The target was a putative pre-16S rRNA nuclease from Chloroflexota.

Target sequence: MRIMGLDLGSRRIGIAIGDSITGFAFPSDVIFRKDEKADISAILSQIKKNQIGQLVIGMPISMNGKKGQQAEATLQFIDLLKKQSTIDIQTWDERLTTVEANRRLREAGSGKIQKGIEDAVAASILLQAFLDSQRSYAL

Starting nanobody (VHH), numbered sequentially along the chain: QVQLVESGGGLVQPRGSLRLSCAASGFTFPIVLVSWYRQAPGKEREMVSTISFILDRTNYSDSVKGRFTISRDNAKNTVYLHMNSLKPEDTAVYYCNARSIDDGPWGQGTQVTVSS

Folding the sequences together gives this model.
Amino acid sequence: MRIMGLDLGSRRIGIAIGDSITGFAFPSDVIFRKDEKADISAILSQIKKNQIGQLVIGMPISMNGKKGQQAEATLQFIDLLKKQSTIDIQTWDERLTTVEANRRLREAGSGKIQKGIEDAVAASILLQAFLDSQRSYAL
Amino acid sequence: QVQLVESGGGLVQPRGSLRLSCAASGFTFPIVLVSWYRQAPGKEREMVSTISFILDRTNYSDSVKGRFTISRDNAKNTVYLHMNSLKPEDTAVYYCNARSIDDGPWGQGTQVTVSS
């Protein structure tokens, strides 16, 4: 069974895929956002294509208004997804993974990166943190 | 043209050792993850070991943990599977799979046979 991680940005959605067999997430794709209807349709297509059984979506947690607006936008996006799919959706606190994501991108040192690859890498780091938490607690 | 070439398989006695190689070429984007899988006759393909280049981490299935080691040589663009303390149950065709954002090809496989 496969799990999909989503990094919801204002212009792009980073996509990562992982499974319980390898225990690792990998960057898979980037959606260049158009409108909510198109974005949802693209995600549903990815879910079907990759036989995804669970979504993990990054939640930007904030103690002030701007970051609170990003969290509300994420919740609204989730509500729209739930109207069109019964897939299990989990949110994950991305505050801890954002610092790690930036560090790993700097350490990778890729000089020529296709536009959007950093979003897919961020999604994979987010999804990996979720996968690690599930293994640790189950033991 | 993306290519993965496995090598290093063969016939070995129990408790023996082998080193498998997975040489990668032709990728447009950096490889982020390489996995070794194996498939014994009449069984489903199963994961053996994985190395994540993004996370700089390795993982192993319980059946090989402590006996197998996955490693990489970036200069040669090659990933290795060092197999020690081999058992007849390790007999299978071993495949590598490499992931980049655009592609996730498989190699053709290399046979490992551990005599009983």

All structures and binding outcomes described here were computed, and none was measured.

The first round combined F29Y and T58M, and the result was superior to the starting design by the score. In CDR1, Phe29 had rested against the target's Gln114, while Tyr29 also reached Lys112 and Ile113. Position 58 in CDR2 only grazed target Phe24, whether as threonine or methionine, and the binder's Ile101 picked up target Ser28 and Asp29. The wider reach of tyrosine may have helped, but neither replacement was tested alone. Both were carried into the baseline, the best design so far.

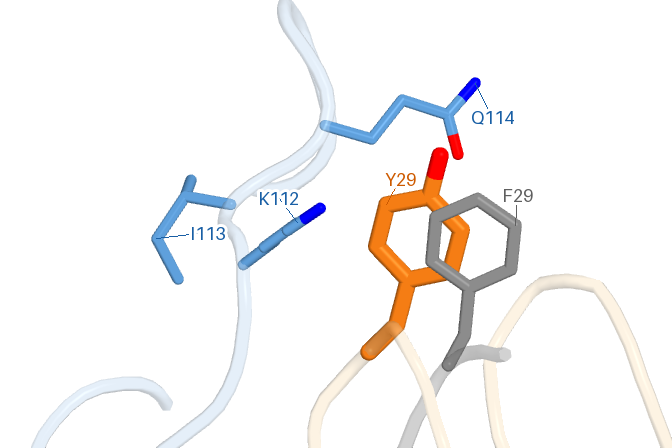
F29Y beside target Lys112, Ile113 and Gln114, with the old side chain in gray, the new one in orange and target residues in blue. Here and below, any dashes link polar atoms that lie close in one sampled model; the text counts only contacts that most of the models share.

Round two tried I101F in CDR3 and left predicted binding about the same. The phenylalanine kept isoleucine's contacts with target Ser28, Asp29 and Ile117 and extended to Val30 and Ala120. The site apparently had room for a ring but gained little from it in this setting. The baseline kept Ile101.

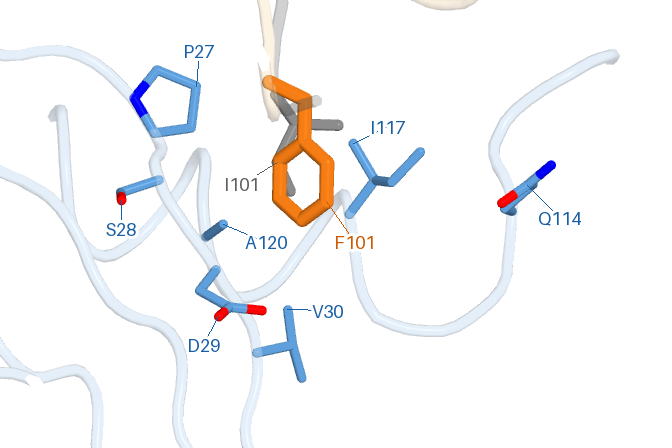
I101F among target residues including Ser28, Asp29, Val30, Ile117 and Ala120.

V32W, in round three, was predicted to boost binding. Val32 in CDR1 had touched only the target's Pro27. Trp32 spanned Phe26 and Pro27 on a target strand and the helical residues Leu105 and Ile117, and it formed a hydrogen bond to the backbone of Pro27. An indole offers both a broad nonpolar face and an NH donor, which probably suited this hydrophobic site with its accessible backbone. Elsewhere, binder Pro30 met target Gly111, and binder Ile101 let go of target Asp29. Trp32 joined the baseline.

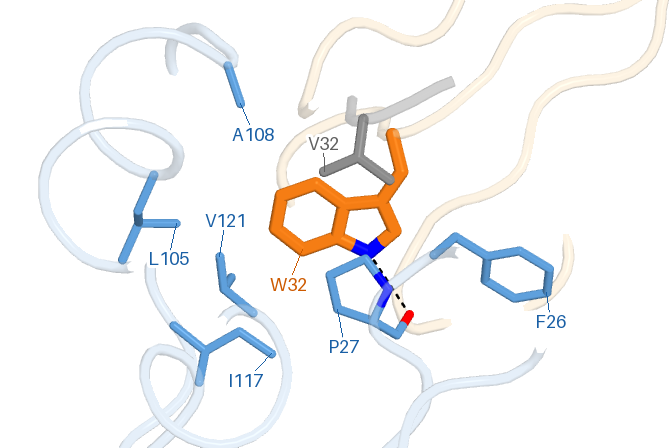
V32W with target Phe26, Pro27, Leu105, Ala108, Ile117 and Val121.

Round four paired W32V with R57Y, giving what was expected to be a far weaker binder. The variant could not be placed reliably on the target, so its contacts were unknown. It lacked both the bridging tryptophan and Arg57 of CDR2, which had lain against target Phe24 and formed a salt bridge with Asp132. Either loss could have contributed, and both replacements were dropped.

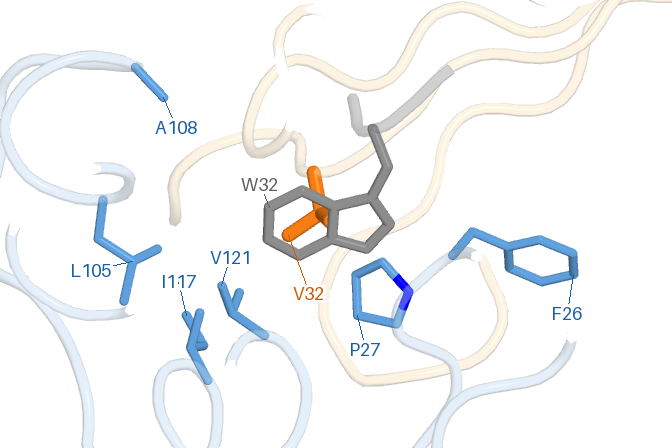
W32V shown with target residues including Phe26, Pro27, Leu105 and Ile117.

In round five, R57F alone was far inferior by the score, and again no dependable binding position emerged. Phenylalanine could in principle stack on the target's Phe24, but it has no charge to pair with Asp132. Since tyrosine shares that limitation, this round and the previous one suggested that the salt bridge helped anchor the nanobody. Arg57 stayed.

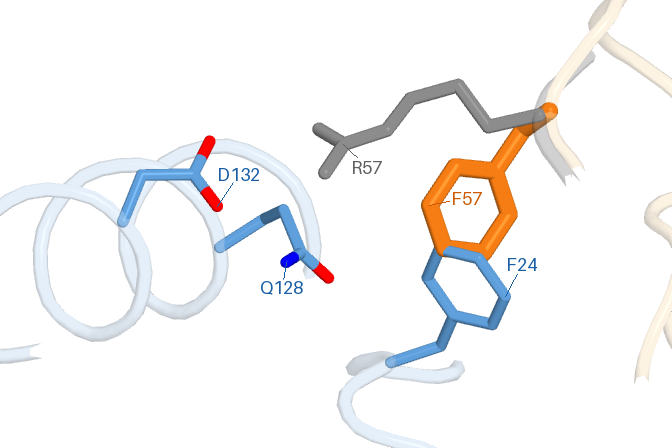
R57F near target Phe24, Gln128 and Asp132, with the variant laid onto the earlier design's pose.

W32I and D56N came together in round six and were predicted to diminish binding greatly. Ile32 held on to target Pro27 but lost the backbone hydrogen bond and the reach to Phe26, Leu105 and Ile117. The binder's Thr28, Tyr29 and Pro30 also lost packing against the target loop at Gly111 and Lys112, although Pro30 and binder Ile54 now touched target Leu105. Position 56 in CDR2 made no lasting contact in either form. The baseline was unchanged.

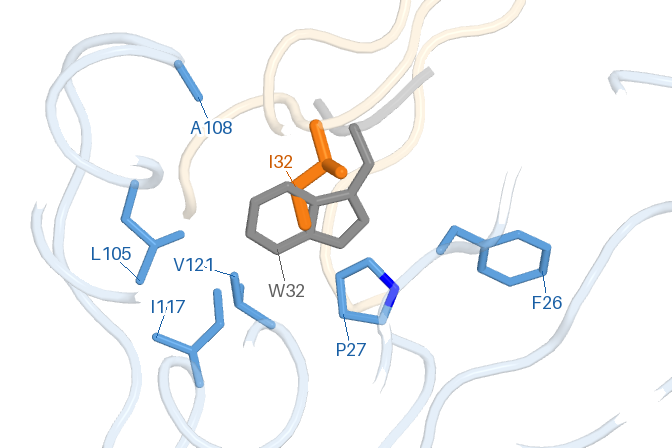
W32I with target Phe26, Pro27, Leu105, Ala108, Ile117 and Val121.

Round seven isolated W32I, which was inferior to the baseline by the score and was not kept. Once more the isoleucine reached only target Pro27, and the same CDR1 packing on target Gly111 and Lys112 disappeared. New contacts from the binder's Ile54, Leu55 and Ile101 did not compensate. Hydrophobic character without tryptophan's size and donor thus seemed insufficient. The larger drop in round six hinted at an added cost from D56N, which the contacts did not explain.

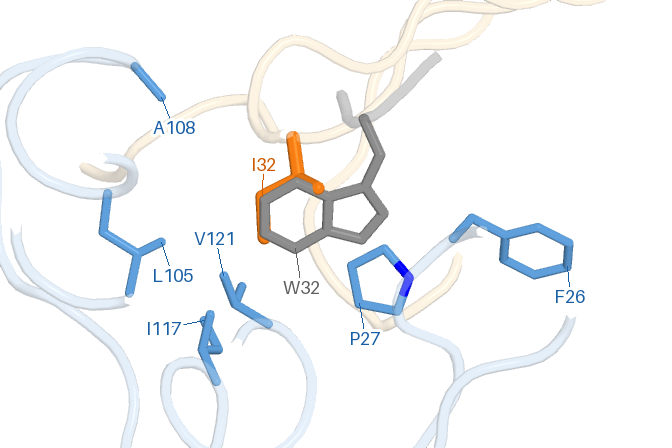
W32I at the site that includes target Phe26, Pro27, Leu105 and Ile117.

With Y29H and I54E, the design of round eight was expected to be a weaker binder. His29 lost tyrosine's hold on target Lys112 and Gln114, and the neighbouring binder residue Thr28 lost its backbone hydrogen bond to Lys112. In CDR2, Ile54 had packed against target Arg104 and Val121, whereas Glu54 merely brushed Arg104, with no salt bridge despite the opposite charges. Both sites lost contact, so the cost could not be assigned to either. The pair was discarded.

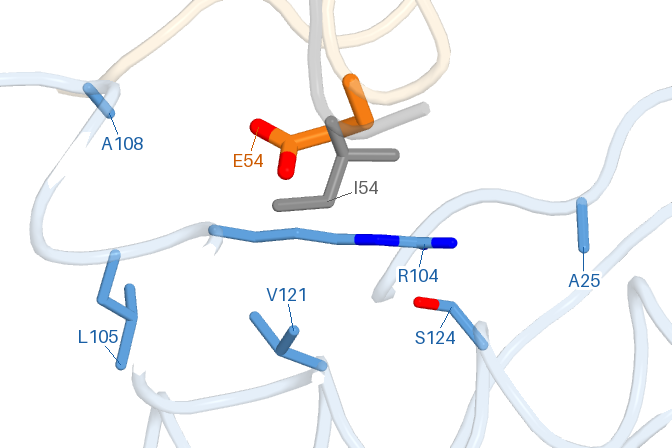
I54E among target residues including Arg104, Leu105, Val121 and Ser124.

Round nine introduced L55F and I101F, which together were predicted to boost binding. Leu55 in CDR2 had contacted target Phe24 and Gln128, while Phe55 lay against the helical residues Arg104, Ile125 and Gln128. Phe101 retained target Ser28 and Ile117 and added Pro27, Gln114 and Ala120. The binder's Trp32 also gained target Val121, and its Ile54 gained target Pro27. The larger rings plausibly filled the interface more completely. I101F had been neutral earlier, but that was before Trp32 arrived, so the gain could not be credited to L55F alone. Both replacements entered the baseline.

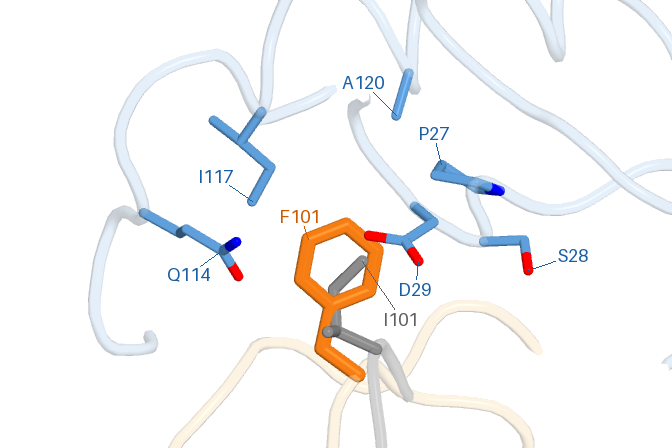
I101F with target Pro27, Ser28, Asp29, Gln114, Ile117 and Ala120.

I31Y and T50Y, in round ten, yielded a design far inferior by the score. In the baseline, Ile31 of CDR1 had only skimmed target Ala108, while Thr50 of CDR2 sat against target Thr22 and Phe24. A bulky tyrosine might not have fitted in the threonine's place, but with two replacements and no trustworthy model of the complex, that remained a guess. Neither was retained.

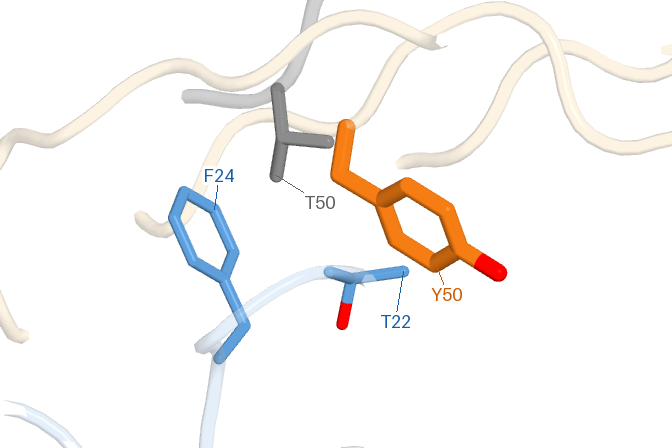
T50Y next to target Thr22 and Phe24.

Round eleven tested W32G, and a weaker binder was expected. With no side chain, Gly32 made only glancing contact with target Phe26 and Pro27, giving up the hydrogen bond and the packing on Leu105, Ala108, Ile117 and Val121. Binder Leu33 gained target Phe24, evidently too little to offset this. Like valine and isoleucine, glycine apparently could not span the site, and Trp32 remained.

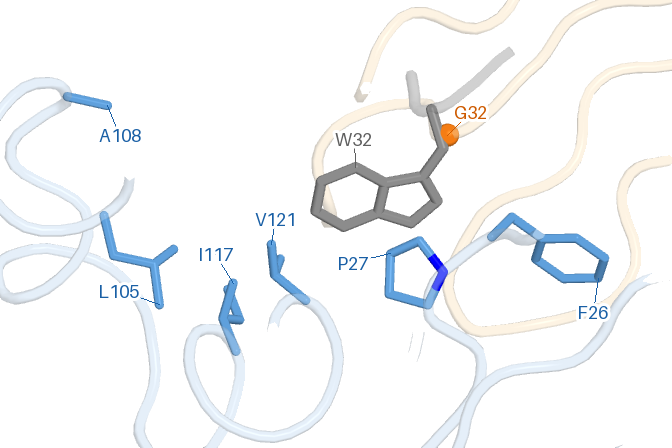
W32G with target Phe26, Pro27, Leu105, Ala108, Ile117 and Val121.

In round twelve, W32I plus F53L was predicted to diminish binding sharply. Ile32 was again confined to target Pro27. In CDR2, Phe53 had rested on target Ala108, which Leu53 scarcely reached. Since Trp32 had covered Ala108 as well, the pair may have left that part of the helix poorly buried, though the share due to F53L was not isolated. The baseline stood.

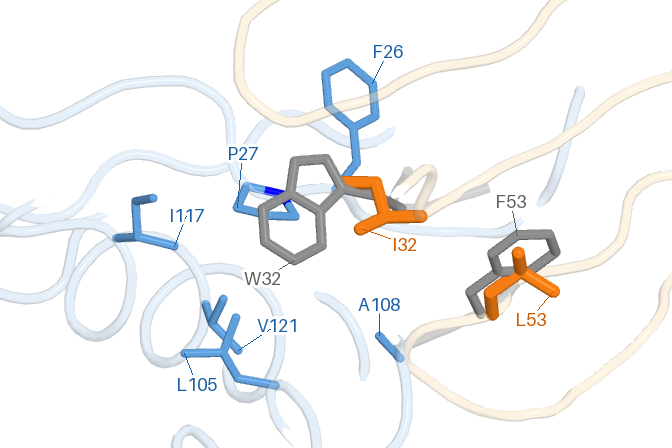
W32I and F53L among target residues including Pro27, Leu105, Ala108 and Ile117.

S52N, the CDR2 replacement of round thirteen, was inferior by the score. Serine and asparagine both contacted target Phe24, so the visible differences lay elsewhere. The binder's Trp32 lost target Phe26 and its hydrogen bond to Pro27, even as binder Tyr29 gained a hydrogen bond to target Gln114. The longer side chain may have shifted the nanobody enough to disturb the tryptophan. Ser52 was kept.

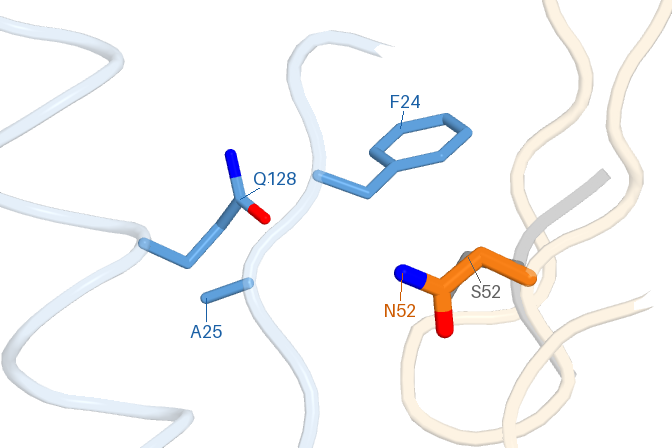
S52N beside target Phe24, Ala25 and Gln128.

Round fourteen combined I54L with S100L and came out about level with the baseline by the score. Leu54 kept target Pro27 and Arg104 and added Val121. In CDR3, Leu100 lightly touched target Phe26 and Pro27, where serine had had no stable partner. Binder Asp103 formed a salt bridge with target Arg2, and binder Phe101 made a backbone hydrogen bond to target Ser28. However, the binder's Trp32 lost Val121 and its hydrogen bond to Pro27. Gains and losses seemed to cancel, and neither replacement was adopted.

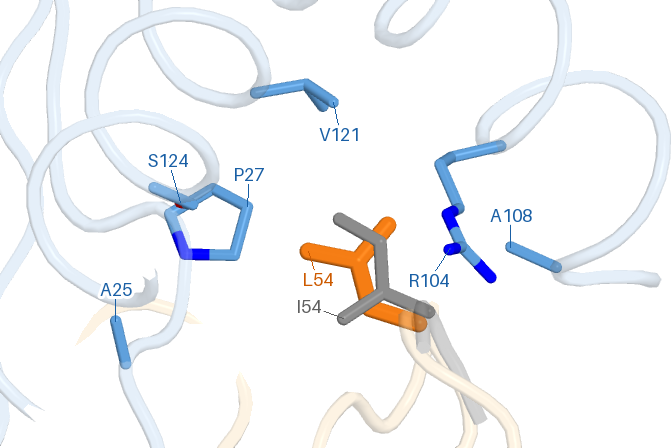
I54L among target residues including Pro27, Arg104 and Val121.

For I31V with I54P, in round fifteen, the expectation was a much weaker binder. Val31 lost isoleucine's faint contact with target Ala108. Pro54 touched target Glu107 instead of Pro27 and Arg104, and binder Trp32 lost its hydrogen bond. Proline restricts the backbone and may have reshaped CDR2, although it was not tested separately. Both replacements were set aside.

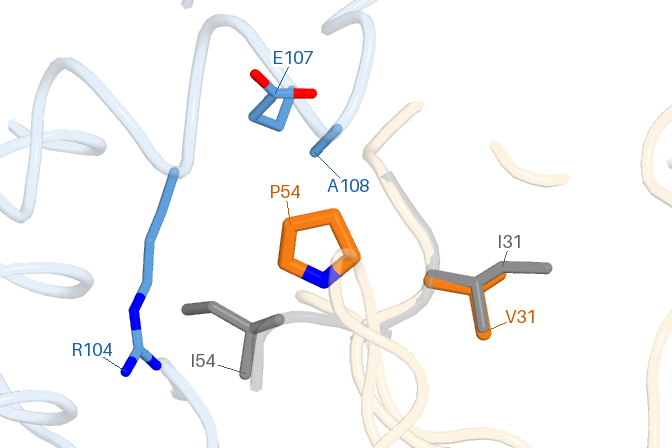
I54P and I31V near target Arg104, Glu107 and Ala108, with the old binder laid onto the new pose.

The best design overall was the baseline from round nine, carrying F29Y, V32W, L55F, T58M and I101F. It was far superior to the start by the score, and its interface was predicted with confidence.

Final sequence: QVQLVESGGGLVQPRGSLRLSCAASGFTYPIWLVSWYRQAPGKEREMVSTISFIFDRMNYSDSVKGRFTISRDNAKNTVYLHMNSLKPEDTAVYYCNARSFDDGPWGQGTQVTVSS

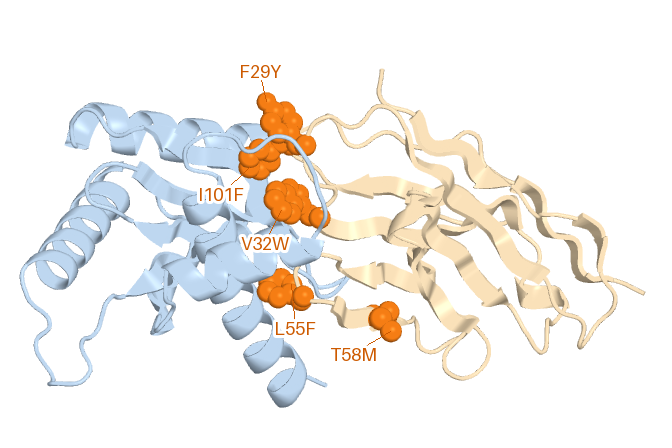
The whole final complex, with the target in pale blue, the binder in pale orange and the side chains that differ from the start as orange spheres.

The predictions favored a binder that covered the nonpolar surface running from the target's Phe26 and Pro27 to its neighbouring helices. The clearest preference was for tryptophan at binder position 32, large enough to span that surface and able to hydrogen bond to the Pro27 backbone. In CDR2, they favored a positively charged Arg57 opposite target Asp132, a small Ser52 against target Phe24 and, less certainly, a compact Thr50 and an aliphatic isoleucine or leucine at 54. The aromatic binder residues Tyr29, Phe55 and Phe101 extended the interface toward target Lys112, Ile125 and Ala120 respectively, though each was adopted only as part of a pair.

The predictions disfavored smaller side chains at binder position 32, neutral aromatics at 57 and asparagine at 52. Combinations containing glutamate or proline at 54, or tyrosines at 31 and 50, also fared poorly. Added contacts did not by themselves improve predicted binding, and no variant that lost the hydrogen bond from Trp32 surpassed its baseline.